Designing a minibinder for the archaeal UPF0201 protein C4K48_12095

Target sequence: MEITIRCPVHPTEDTERVKKAVETHLGDIPLGIVKHDQILEMTSTDTDRDRLSLVKQAIHEKRILAAVRTRLLKNFNDLEYTTSIHLDKQAAFVGKFRLIDNDDENPPLGSIEIHLLFTSVPLFREFLDWFCPRTKDGKVIS

Starting binder, the first template: SSIEELKKLLKIFEDIYERYPKYIFSNSDIKKLYDSIIRILKRLIPDGSPDPELIEFLMEYVEDFFDKMREAIRRR

Structure prediction before any mutation:
Amino acid sequence: MEITIRCPVHPTEDTERVKKAVETHLGDIPLGIVKHDQILEMTSTDTDRDRLSLVKQAIHEKRILAAVRTRLLKNFNDLEYTTSIHLDKQAAFVGKFRLIDNDDENPPLGSIEIHLLFTSVPLFREFLDWFCPRTKDGKVIS
Amino acid sequence: SSIEELKKLLKIFEDIYERYPKYIFSNSDIKKLYDSIIRILKRLIPDGSPDPELIEFLMEYVEDFFDKMREAIRRR
Repeated sequence: MEITIRCPVHPTEDTERVKKAVETHLGDIPLGIVKHDQILEMTSTDTDRDRLSLVKQAIHEKRILAAVRTRLLKNFNDLEYTTSIHLDKQAAFVGKFRLIDNDDENPPLGSIEIHLLFTSVPLFREFLDWFCPRTKDGKVIS
Repeated sequence: SSIEELKKLLKIFEDIYERYPKYIFSNSDIKKLYDSIIRILKRLIPDGSPDPELIEFLMEYVEDFFDKMREAIRRR
């Protein structure tokens, strides 16, 4: 699998502050900066799912496994084997974890984007069971 | 005959779209799960011998779709 982290840096934002916000949820990861026209973007690519361990811990502690699993399923492109979740960048500035779980929500300063690429459906399902296992009555099953 | 079961399932889902009020499908989760189910079914039926793992994958969408449907109806 391939994990791509992306977070835009708006011209009115402090680059070091945005980096700290990303690190709040993803830890000390190698973040590069690329420029697209006049917008900076922090990015990191990795193949190790353990890069998401802090996010996994946060979604378990917040008890939002079902919400995250549904979002990954509905965003899954079964031709490209891609999916994504977005984290609220403003919440991250104050150390809070917030999943953007409304398709109409489009934060003006962007979000912390977690893009996932798989080589097969079984690998995607294995990731789902590790990252956001199925629940019944609020408890993990299987 | 697993193809025949998939064809029956496709017919069921096409009927669901016509039977339920349109406001149910304005829910983004329900609409996107429904569209994925239809797309996966239409991909699997011509396959002739669909992979059981892909069928299980489909069934997860189906279960999640109905969970969301029940929740939306209960809130009504």

Every structure and binding outcome here comes from computation rather than experiment.

How does changing the binder's tyrosine 61 to methionine affect binding? Unfavourably: predicted binding suffers. Tyr61 lies against the target's Leu73 and hydrogen-bonds to its backbone. Methionine cannot donate that bond, and the mutant has no reliable modelled placement on the target.

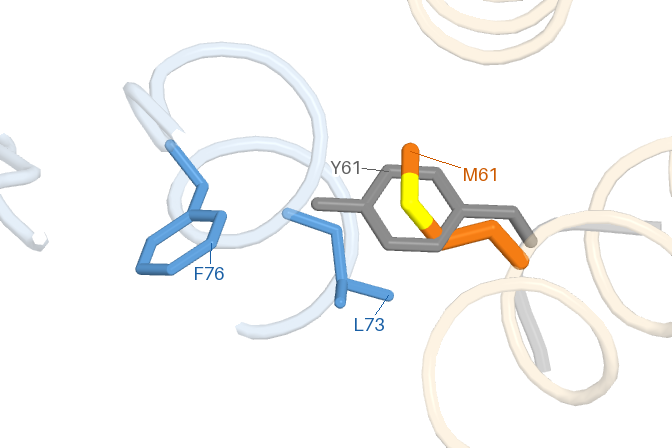
Tyrosine 61 to methionine near Leu73 and Phe76, with the old side chain gray, the new one orange and target residues blue. Dashes in these pictures mark polar contacts in a single prediction; some don't hold up in repeat predictions, and the text doesn't count them.

What do phenylalanine 57 to leucine and tyrosine 61 to methionine together do to the interaction? They are predicted to tighten it. Leu57, on the binder's fourth helix, keeps the ring's contacts with the target's Phe76, Val121, Phe124 and Arg125 and adds Leu73, which Met61 also touches. Since methionine alone hurts, the smaller leucine may let the pair settle onto this largely hydrophobic patch. This mutant becomes the template.

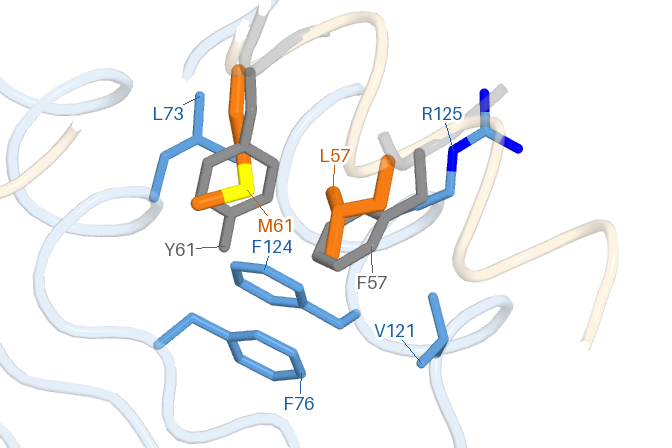
Phenylalanine 57 to leucine and tyrosine 61 to methionine, with target Leu73, Phe76, Val121, Phe124 and Arg125.

Does leucine 57 to serine make a weaker or stronger partner? Much weaker, the prediction suggests. No dependable bound arrangement emerges, probably because small, polar serine cannot cover the patch that leucine occupies.

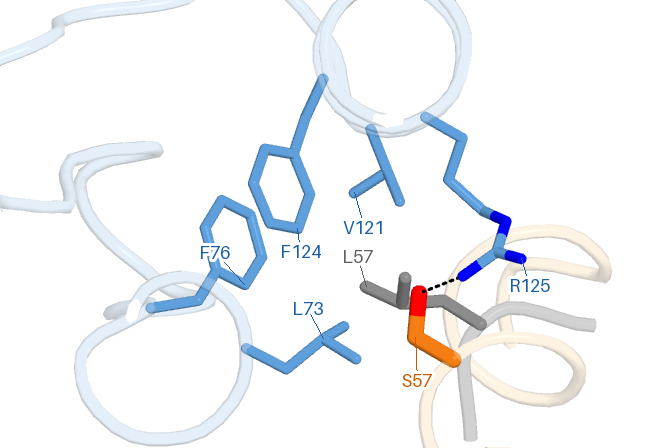
Leucine 57 to serine, with target Leu73, Phe76, Val121 and Phe124.

What's the likely effect of glutamate 60 to glutamine? A predicted loss in binding. The binder's Glu60 forms salt bridges with the target's Arg69 and Arg134 and rests against Leu73. Glutamine, similar in size but neutral, only grazes Arg69 and Arg125, so the charge seems to matter.

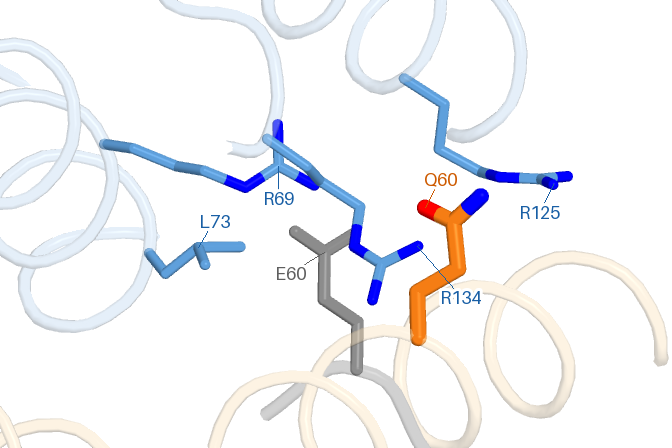
Glutamate 60 to glutamine, with target Arg69, Arg125 and Arg134.

How does binding respond to arginine 39 to asparagine with glutamate 60 to tyrosine? Very unfavourably: predicted binding drops sharply, and the binder's placement becomes uncertain. In the template, Arg39 pairs with the target's Asp78 and hydrogen-bonds to the backbone of Phe76. This mutant removes that charge along with Glu60's, so the blame cannot be divided.

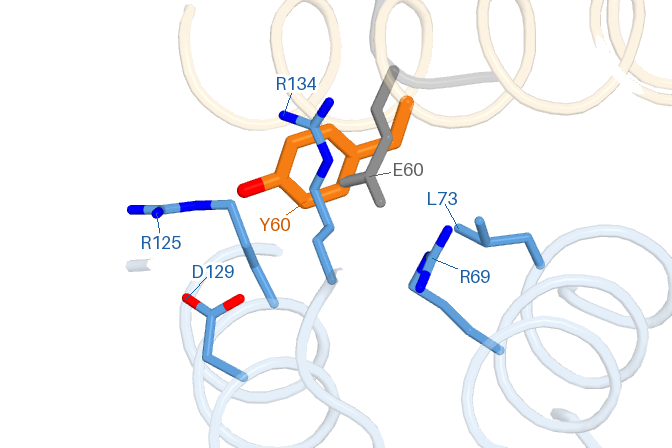
Glutamate 60 to tyrosine, with target Arg69, Arg125 and Arg134.

What does aspartate 64 to threonine do to the interaction? It tightens it greatly in the prediction. The binder's Asp64 hydrogen-bonds to the target's Thr70, whereas threonine nestles against it. A neutral, methyl-bearing side chain may be cheaper to bury here than a carboxylate, although the contacts alone do not explain so large a gain. Thr64 joins the template.

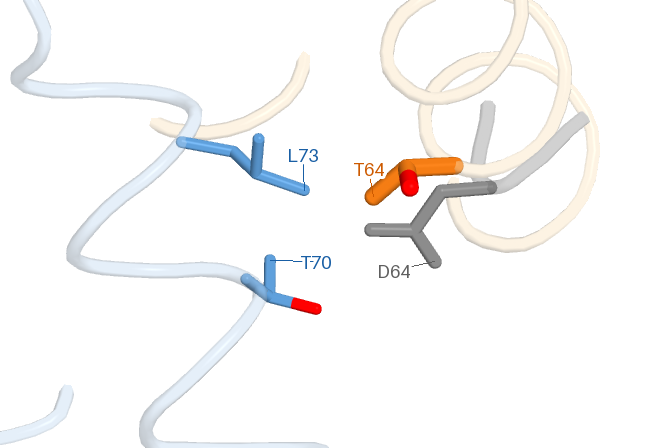
Aspartate 64 to threonine, with target Thr70 and Leu73.

Is the mutant with leucine 33 to glutamine and leucine 54 to isoleucine a weaker or stronger partner? Far weaker, by prediction. Leu33, on the binder's third helix, lies against the target's Leu73 and Lys74, while glutamine merely brushes Lys74. Ile54 touches the target's Val121 more firmly than leucine does. Lost hydrophobic contact at 33 is a plausible cause, but neither change is tested alone.

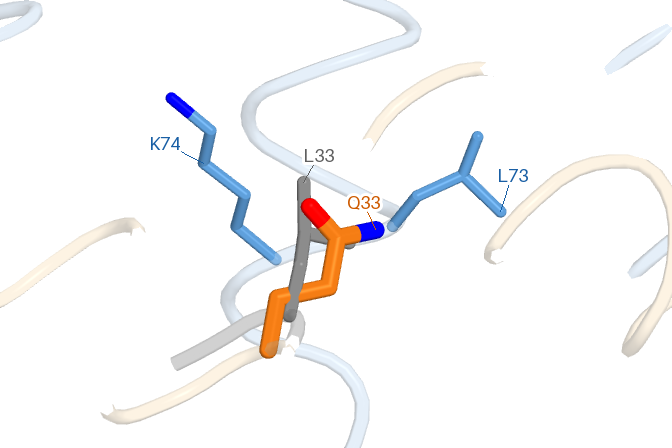
Leucine 33 to glutamine, with target Leu73 and Lys74.

What's the likely effect of returning methionine 61 to tyrosine? Binding is expected to fall. Tyrosine regains its hydrogen bond to the target's Leu73 backbone but gives up methionine's contact with Phe76. The preference at 61 apparently depends on its neighbours: tyrosine does better in the starting binder, methionine alongside Leu57 and Thr64.

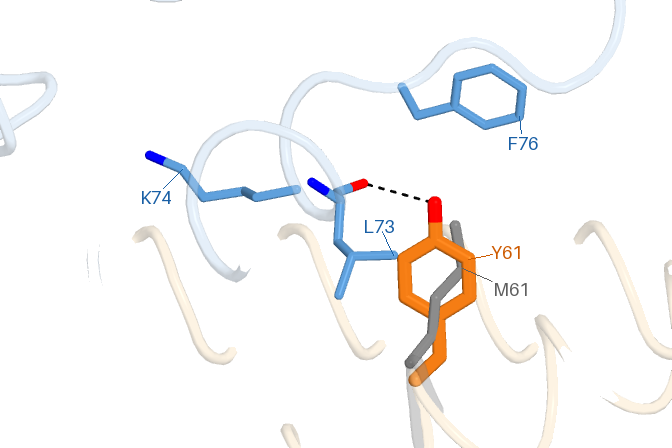
Methionine 61 to tyrosine, with target Leu73, Lys74 and Phe76.

How does glutamate 60 to aspartate affect binding? Neutrally: predicted binding is about the same. The shorter acid keeps the salt bridge to the target's Arg69, swaps Arg134 for Arg125 and loses touch with Leu73. Retaining the charge seems sufficient in this template, which keeps Glu60.

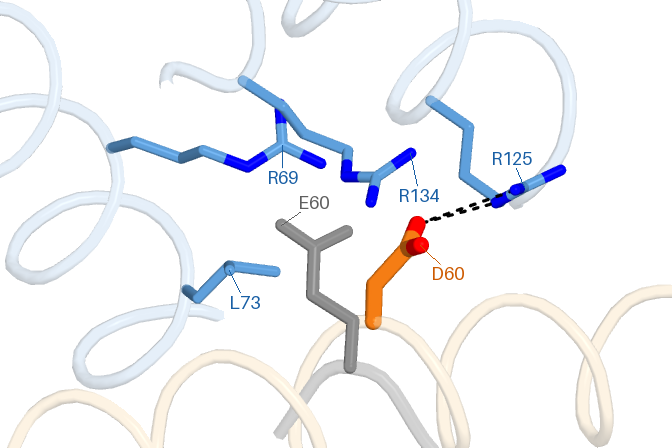
Glutamate 60 to aspartate, with target Arg69, Leu73, Arg125 and Arg134.

What do glutamate 53 to aspartate and threonine 64 to aspartate do to the interaction? They loosen it greatly in the model. Asp53 touches the target's Val121 and Pro122 but lacks glutamate's salt bridge to Arg125. Asp64 again hydrogen-bonds to the target's Thr70, undoing a very favourable change, which makes it the likelier culprit.

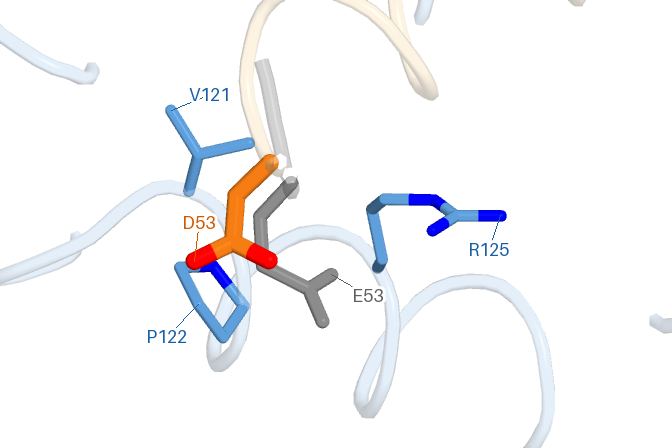
Glutamate 53 to aspartate, with target Val121, Pro122 and Arg125.

Does leucine 57 to glutamate give a weaker or stronger partner? Far weaker, the computation indicates. The binder sits differently, and Glu57 makes no lasting contact with the target. Burying a charge among the target's Phe76, Val121 and Phe124 is presumably too costly, even with Arg125 nearby.

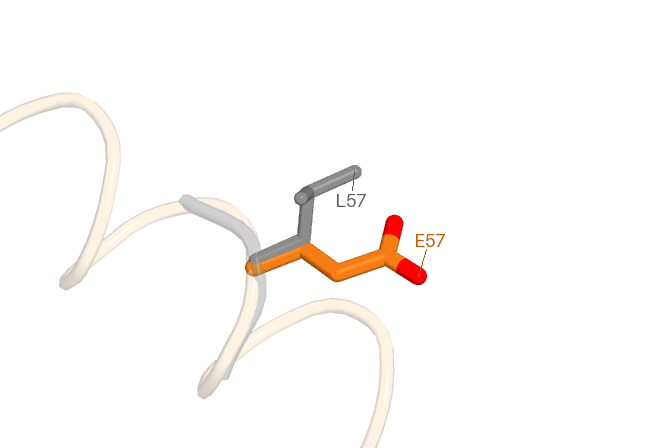
Leucine 57 to glutamate, with the old binder laid onto the new pose and no target residue close enough to draw.

What's the likely effect of glutamate 53 to aspartate alone? No real change in predicted binding. Asp53 again loses the salt bridge to the target's Arg125, but the binder's Glu60 picks it up. This points to Asp64 as the main problem in the earlier pairing. The template keeps Glu53.

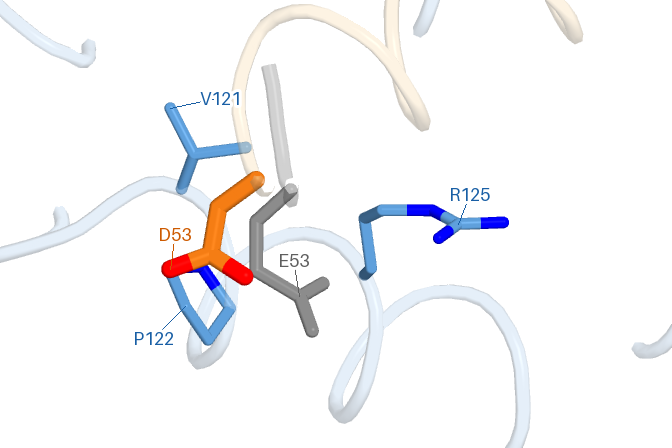
Glutamate 53 to aspartate, with target Val121, Pro122 and Arg125.

How does binding respond to leucine 57 to phenylalanine with glutamate 60 to glutamine? Very unfavourably: predicted binding falls steeply, with no trustworthy placement. The mutant removes the charge that pairs with the target's arginines and puts a ring back on the hydrophobic patch alongside Met61. Both features accompany earlier losses, so both may contribute.

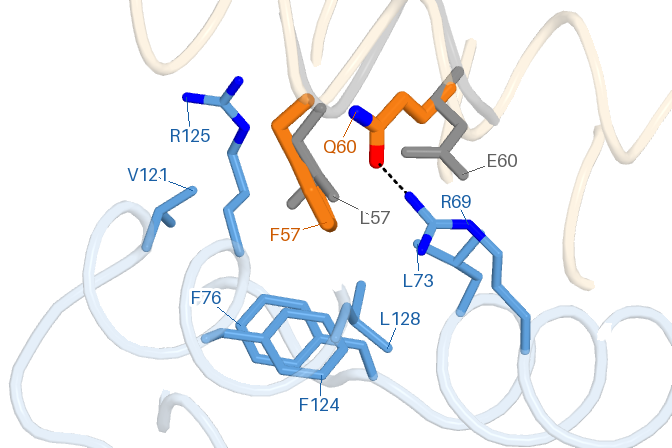
Leucine 57 to phenylalanine and glutamate 60 to glutamine, with target Arg69, Leu73, Phe76, Phe124 and Arg125.

What does serine 36 to asparagine do to the interaction? It is predicted to tighten it. Ser36, on the binder's third helix, hardly reaches the target's Lys74 and Phe76. The longer asparagine hydrogen-bonds to the backbone of Leu73, Lys74 and Phe76, where a target helix gives way to a loop and probably leaves backbone groups free. The binder's Ser28 also trades its bond to the target's Asp103 for bonds to Lys74, Asp101 and Asp104. Asn36 enters the template.

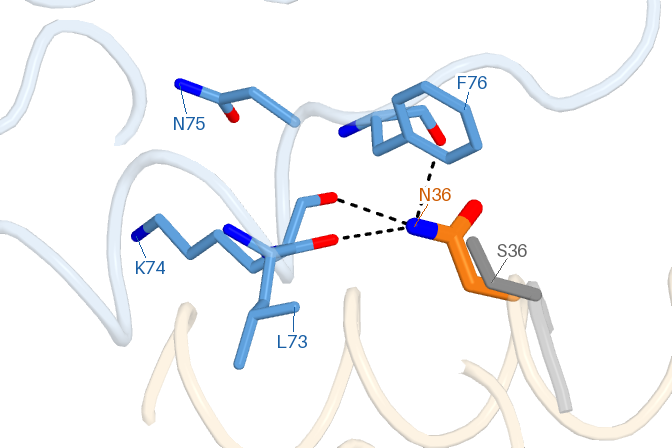
Serine 36 to asparagine, with target Leu73, Lys74, Asn75 and Phe76.

Does serine 28 to aspartate make a weaker or stronger partner? Neither, as modelled. Aspartate replaces serine's hydrogen bonds with a salt bridge to the target's Lys74, but sits near the like charges of Asp101, Asp103 and Asp104. Attraction and repulsion may cancel, and Ser28 stays.

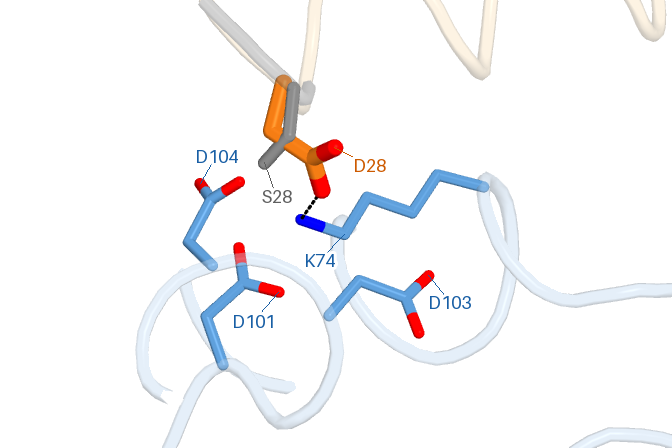
Serine 28 to aspartate, with target Lys74, Asp101, Asp103 and Asp104.

What's the likely effect of glutamate 53 to glycine with glutamate 60 to aspartate? A computed loss in binding. Glycine all but abandons glutamate's contacts with the target's Val121, Pro122 and Arg125. Asp60 pairs with the target's Arg69 and Arg125 but leaves Leu73. Either change could be responsible.

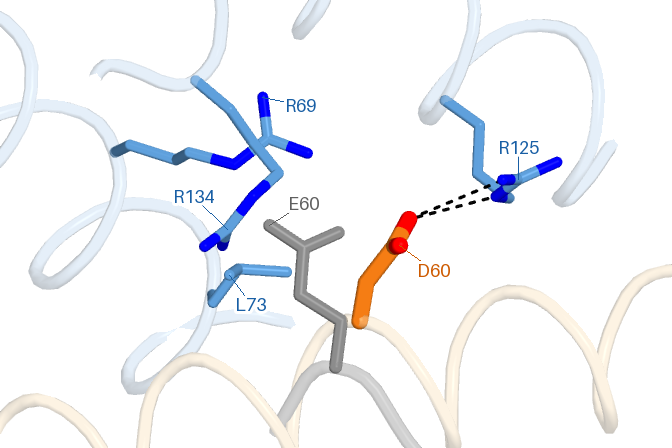
Glutamate 60 to aspartate, with target Arg69, Leu73, Arg125 and Arg134.

How does glutamate 60 to aspartate alone affect the current template? Unfavourably: predicted binding suffers, so the previous loss need not come from glycine. Asp60 again gains the target's Arg125 and loses Leu73, while the binder's Ser28 loses its bonds to Lys74, Asp101 and Asp104. Because this change is neutral before Asn36 arrives, the shorter acid may disturb an arrangement that asparagine supports.

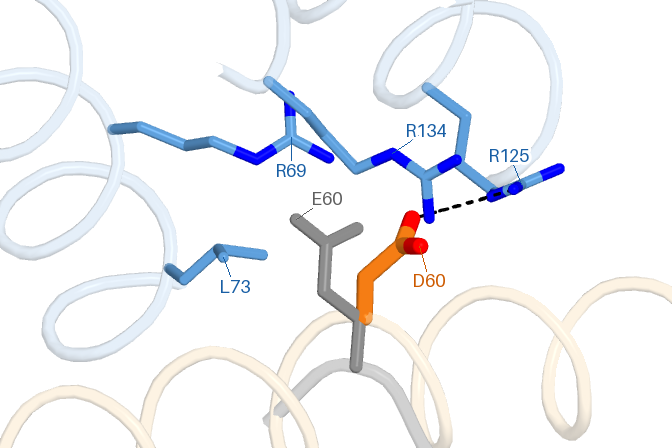
Glutamate 60 to aspartate, with target Arg69, Leu73, Arg125 and Arg134.

What do asparagine 36 to glutamine and leucine 54 to arginine do to the interaction? They are predicted to loosen it. Arg54 gains a salt bridge to the target's Asp78, hydrogen bonds to that residue's backbone and to Tyr81, and firmer contact with Val121. Gln36 still bonds to the target's backbone at Leu73 and Phe76 but misses Lys74, and the binder's Ser28 again loses its newer partners. Glutamine may be too long, though the two effects cannot be separated.

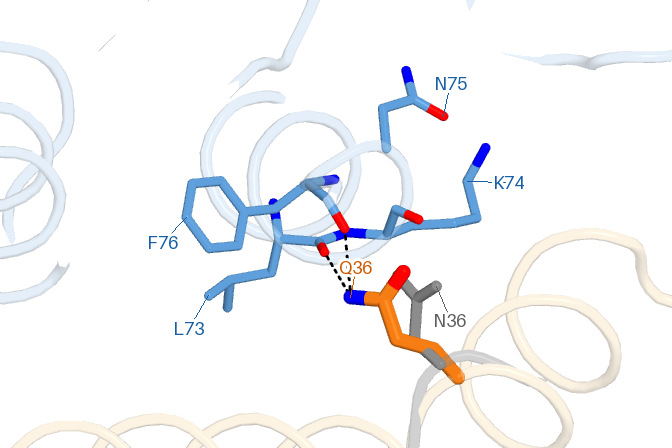
Asparagine 36 to glutamine, with target Leu73, Lys74, Asn75 and Phe76.

The best design overall carries Asn36, Leu57, Met61 and Thr64, and is predicted to bind far better than the start, with a confidently modelled interface.

Final sequence: SSIEELKKLLKIFEDIYERYPKYIFSNSDIKKLYDNIIRILKRLIPDGSPDPELIELLMEMVETFFDKMREAIRRR

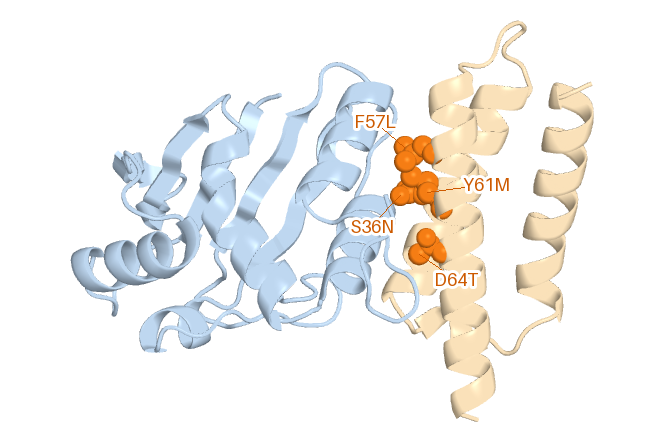
The final complex, with the target pale blue, the binder pale orange and the changed side chains as orange spheres.

What, then, does this target want? The predictions favour a hydrophobic centre on the binder's fourth helix, with Leu57 and Met61 together covering the target's Leu73, Phe76, Val121 and Phe124. Beside it they favour threonine at 64 against the target's Thr70, and an acid at 60, preferably glutamate, facing Arg69. On the third helix they favour asparagine at 36 to bond with the target's backbone. The binder's Leu33 against Leu73 and Lys74, and its Arg39 and Arg43 paired with Asp78, look worth keeping, though none is tested alone.

The predictions argue against serine or glutamate at 57, aspartate at 64 and removing the charge at 60, while aspartate is tolerated at 28 or 53. They also favour judging each change in its current template, since the same residue at 60 or 61 can fare differently once other positions change.